# A minibinder against a DUF1292 protein

## The starting interface

The starting design was a 76-residue helical minibinder directed at a DUF1292 domain-containing protein from Eggerthia catenaformis.

Target: MPKQIQTMTFDNKTYEIIGIFEYEEKEYIALLTNDKKEDVYLFEYYQENNHYELFDIPDDIFDDVAEEFEFIVENQLFD

Starting design: MSLLTEILALMIRLVSAIKTGEDPEVIAELAEELQEKYEELREAVESGEISENNILARFLFRMFDKVIALYEKSQQ

All structures and binding outcomes here were predicted by computation, not measured.

The binder's helices 1 and 3 lay against a target helix carrying hydrophobic Phe69, Val73, Leu77 and Phe78 alongside acidic Glu70 and Glu74. Its N-terminus reached across the target's strands to the loop around Glu38. Each variant was compared with the parent sequence, the best design up to that point.

## The loop around target Glu38

In terms of predicted binding, L4V was a large step backward from the parent sequence. Binder Leu4 had rested against target Glu38 and made a backbone hydrogen bond to it. Valine is shorter and less suited to helices, which may have unsettled the start of helix 1, but the variant could not be placed reliably on the target.

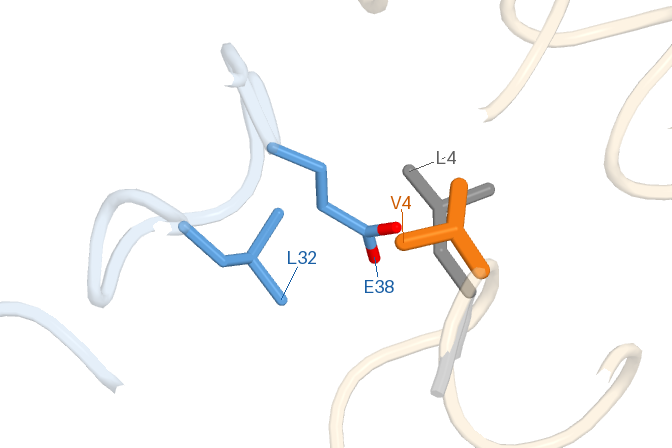
L4V near target Leu32 and Glu38, with the old side chain in gray, the new one in orange and target residues in blue. These views use one predicted model apiece and draw its polar contacts as dashes; the discussion ignores those that don't recur across predictions.

With N54K, predicted affinity worsened sharply. Binder Asn54 had hydrogen-bonded to the backbone of target Glu38, and no dependable pose emerged with lysine. A positive charge might seem suitable for an acidic loop, but a long lysine probably could not reproduce the geometry of the short amide.

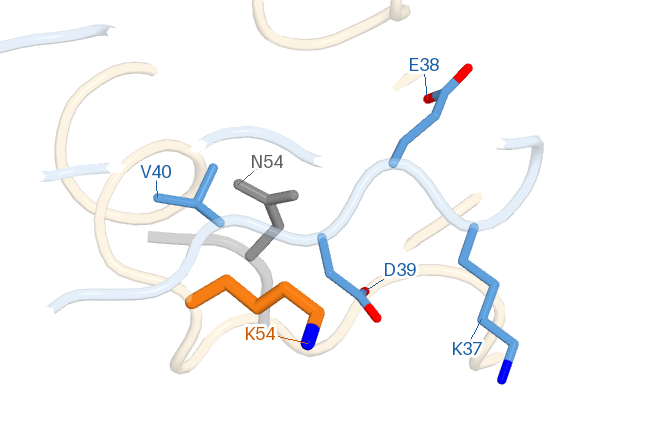
N54K beside target Lys37, Glu38, Asp39 and Val40.

Consider L3A, which greatly weakened modelled binding. Binder Leu3 had engaged target Glu38 through a backbone hydrogen bond, which alanine could also make, so the contacts did not explain the result. The variant's placement was uncertain.

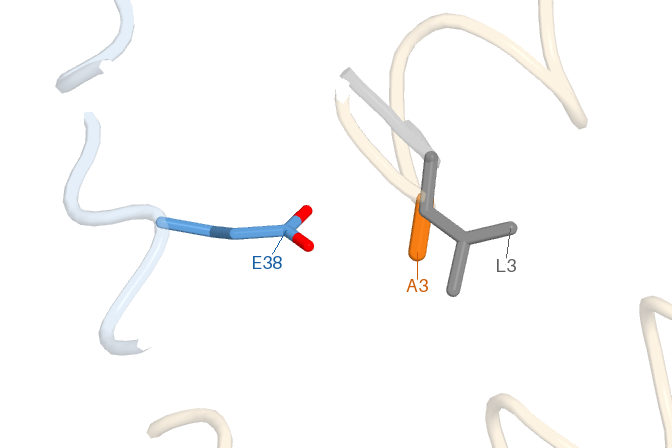
L3A next to target Glu38.

## The helical face and the binder's loop

In the presence of L8A and K66P together, predicted binding appeared greatly diminished. Binder Leu8 had touched target Val73, while binder Lys66 had formed a salt bridge with target Glu74 and leaned on Phe78. Alanine removes hydrophobic bulk, and proline both removes the charge and disrupts helices. Either could have been responsible, and the complex was too uncertain to inspect.

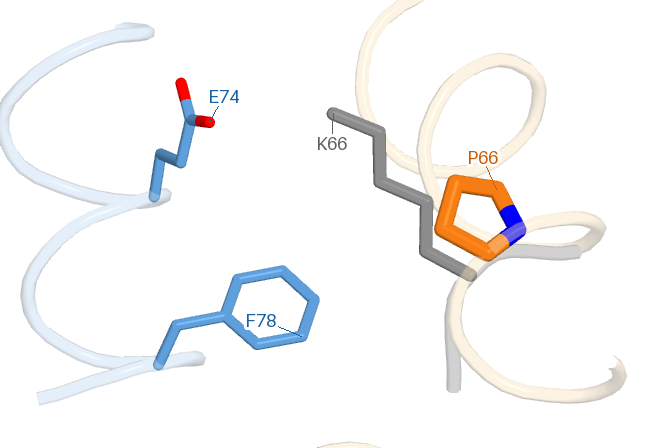
K66P with target Glu74 and Phe78.

Computed binding strength for the L8W variant seemed lower than for the parent sequence. Tryptophan still met target Val73, but binder Thr5 lost its hydrogen bond and packing with target Glu16, and binder Phe59 lost touch with target Glu70. The bulky ring may have nudged the binder out of position.

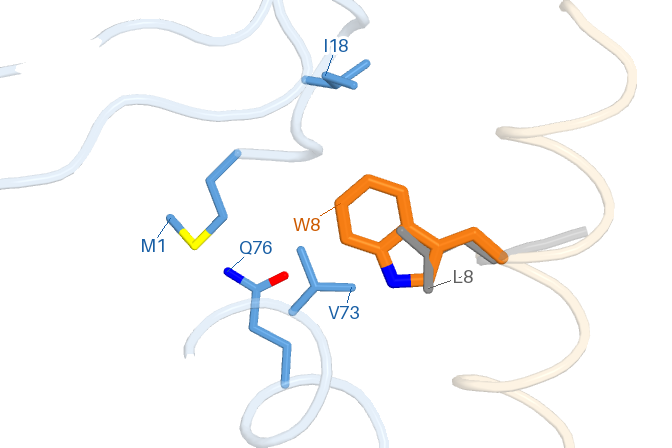
L8W among target Met1, Ile18, Val73 and Gln76.

According to the prediction, the variant combining E49K and F59W bound far worse than the parent sequence. Binder Glu49 had lain against target Lys36, and binder Phe59 across target Glu70, Val73 and Glu74. Charge repulsion at the first site and crowding at the second were both plausible, but the mutations were not tested separately and gave no trustworthy pose.

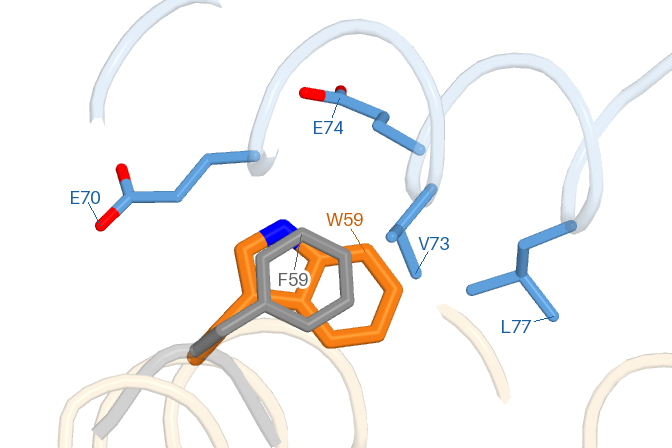
F59W facing target Glu70, Val73, Glu74 and Leu77.

For predicted binding, L4K was a major step backward. Lysine might have paired with target Glu38, which binder Leu4 had touched, yet the complex did not settle into a reliable arrangement. Together with the valine result, this suggested that leucine's shape and nonpolar surface mattered here.

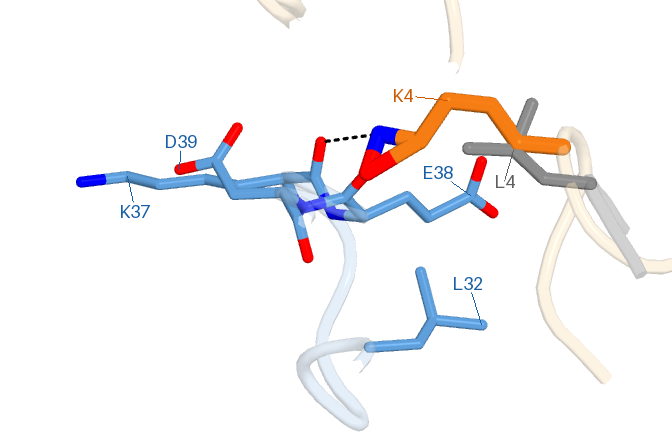
L4K near target Leu32, Lys37, Glu38 and Asp39.

With M11W, computed affinity fell steeply. Binder Met11 had nestled against target Leu77, and the variant had no convincing placement. A rigid indole was probably too large for the space a flexible methionine had filled.

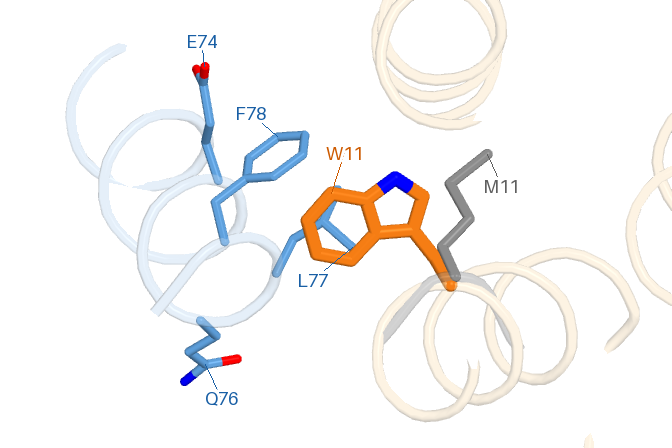
M11W overlaid on the parent's pose, with target Glu74, Gln76, Leu77 and Phe78.

Next came I50R, which made predicted binding much worse. Binder Ile50, in a loop, had only grazed target Lys36, Lys37 and Glu38. Arginine may have been repelled by the lysines or disturbed the binder's own loop, though the pose was too doubtful to tell. None of the mutations so far was retained.

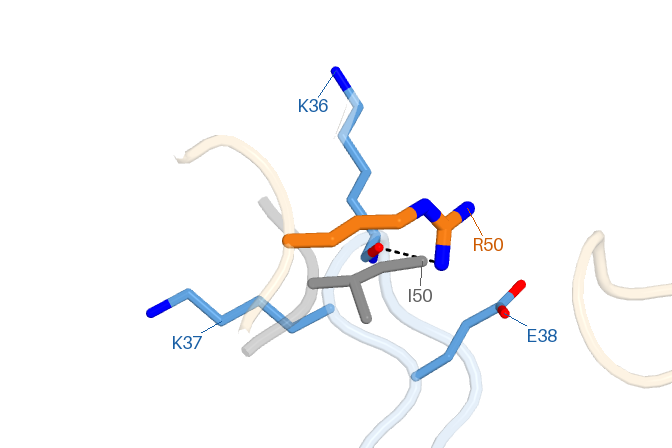
I50R beside target Lys36, Lys37 and Glu38.

## Helix 1 between the target's C-terminus and strands

In the presence of I12Q, modelled binding appeared greatly enhanced. Binder Gln12 lay against target Leu77 just as isoleucine had, so the contacts offered no clear explanation. Glutamine favors helices and can combine packing through its methylene groups with a water-friendly tip, which may have suited this position. I12Q entered the parent sequence.

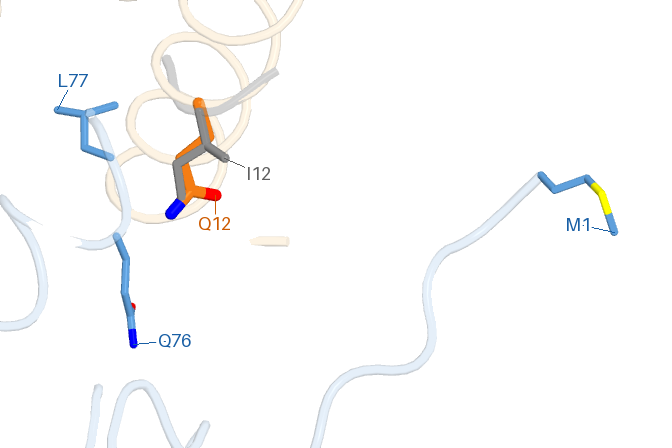
I12Q with target Met1, Gln76 and Leu77.

Predicted binding for the V15A variant seemed far weaker than for this new parent. Binder Val15 had pressed against target Phe78, whereas alanine scarcely reached it or Leu77. Binder Lys19 also shifted its hydrogen bond from the backbone of target Phe78 to that of Asp79. Reduced hydrophobic coverage was the likely cost, and valine stayed.

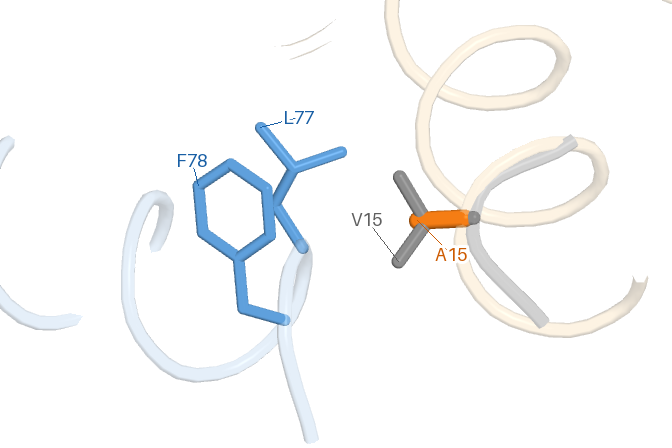
V15A opposite target Leu77 and Phe78.

According to the prediction, the T5M variant bound better than the parent sequence. In that parent, binder Thr5 only brushed target Glu16, Ile18 and Leu32. The longer, nonpolar methionine settled onto Ile18 and Leu32, apparently making use of an underfilled hydrophobic patch on the strands. Binder Arg62 also gained a salt bridge with target Glu74. T5M was carried forward.

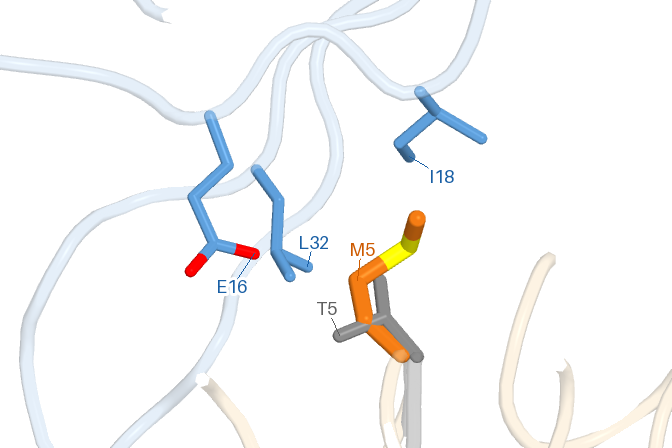
T5M over target Glu16, Ile18 and Leu32.

## Helix 3 and the neighboring helix 1

In terms of predicted binding, M11I with F59L was neither a gain nor a loss. Binder Ile11 preserved the contact with target Leu77, and binder Leu59 kept target Glu70 and Val73 but no longer reached Glu74. Elsewhere in the binder, Leu8 moved from target Val73 to Leu77, Met63 lost target Leu77, and Arg62 lost its bridge to target Glu74. The pair seemed to rearrange the packing without net benefit and was not kept.

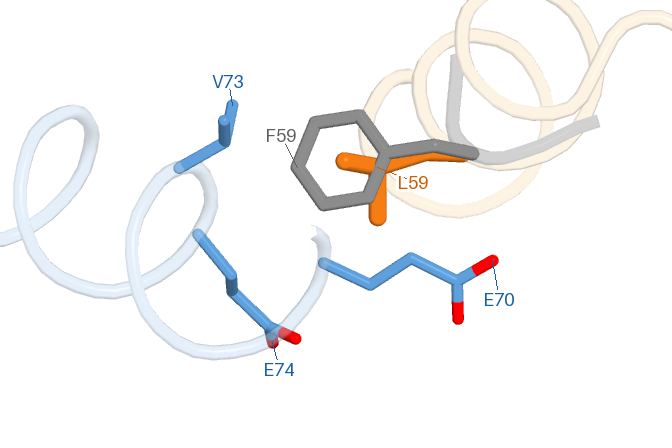
F59L against target Glu70, Val73 and Glu74.

With I55S, predicted affinity worsened markedly. Binder Ile55 had fitted among target Val40, Leu42 and Phe69, while serine made only glancing contact with Val40. The salt bridge from binder Arg62 to target Glu74 also disappeared. A small polar residue probably left this hydrophobic cluster poorly filled, and isoleucine was retained.

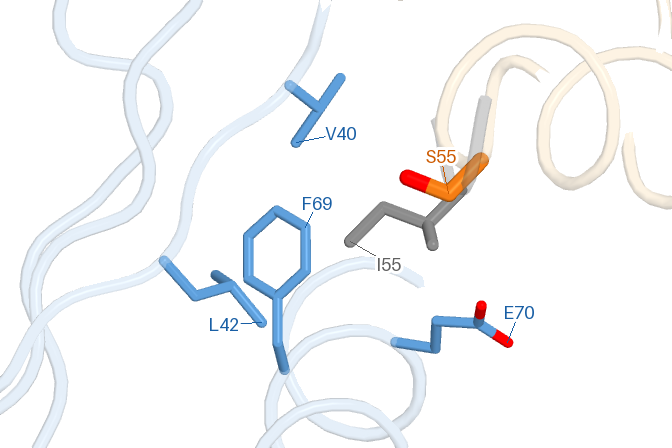
I55S with target Val40, Leu42, Phe69 and Glu70.

Consider F59L with M63L, a pair that improved modelled binding. Binder Leu59 again met target Glu70 and Val73 without Glu74. Binder Leu63 kept target Glu74 and Leu77 but gave up Phe78, and binder Val15 gained contact with target Leu77. The leucines may have fitted the target helix more snugly, though neither was tested alone. Both joined the parent sequence.

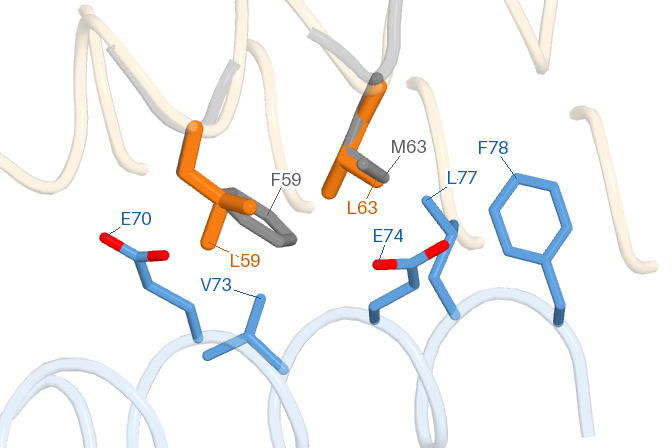
M63L and F59L along target Glu70, Val73, Glu74, Leu77 and Phe78.

In the presence of L4F and V15T, predicted binding appeared much diminished. Binder Phe4 touched target Leu32 as well as Glu38, but the backbone hydrogen bond was gone. Binder Thr15 touched target Leu77 and hydrogen-bonded to its backbone, yet lost Phe78. Further off, binder Leu8 and Ile55 lost target Val73 and Phe69, respectively, while new contacts formed with target Val40, Glu74 and Asp79. The binder appeared to have shifted, though the cause could not be assigned to one mutation. The pair was discarded.

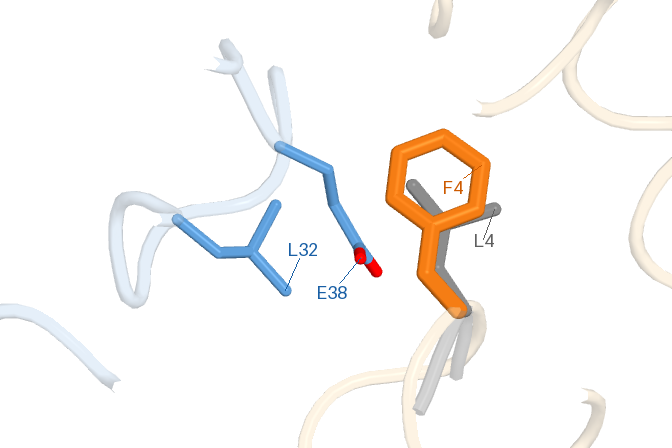
L4F beside target Leu32 and Glu38.

## The whole interface

The best design carried T5M, I12Q, F59L and M63L. It was predicted to bind far better than the starting design, with a confidently modelled interface.

Final design: MSLLMEILALMQRLVSAIKTGEDPEVIAELAEELQEKYEELREAVESGEISENNILARLLFRLFDKVIALYEKSQQ

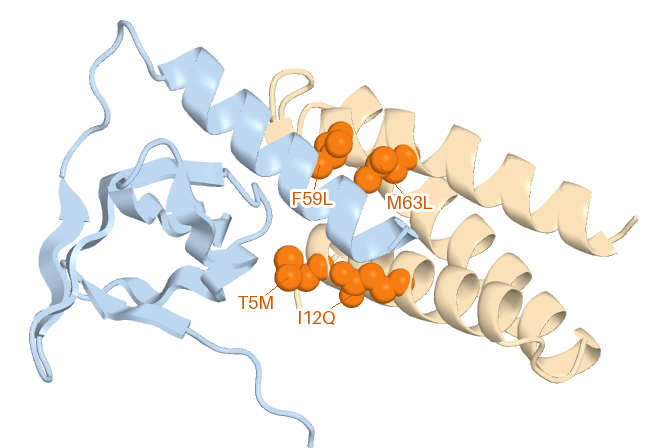
The final complex, with the target in pale blue, the binder in pale orange and side chains that differ from the start as orange spheres.

The predictions favored medium-sized nonpolar side chains over the target's hydrophobic surfaces. Binder Ile55 filled the target's Val40, Leu42 and Phe69 cluster, and binder Met5 covered target Ile18 and Leu32. Binder Leu8, Met11, Val15, Leu59, Leu63 and Val67 lined the target helix around Val73, Leu77 and Phe78.

Polar residues had specific places. Glutamine was preferred to isoleucine at binder position 12, and binder Arg62 and Lys66 complemented the acidic pair of target Glu70 and Glu74. At the target's Glu38 loop, the predictions favored keeping binder Leu3, Leu4 and Asn54 with their hydrogen bonds. They disfavored positive charges at binder positions 4, 50 and 54 despite the acidic neighbor, tryptophan at 8 or 11, and shrinking the hydrophobic side chains at 3, 4, 15 or 55.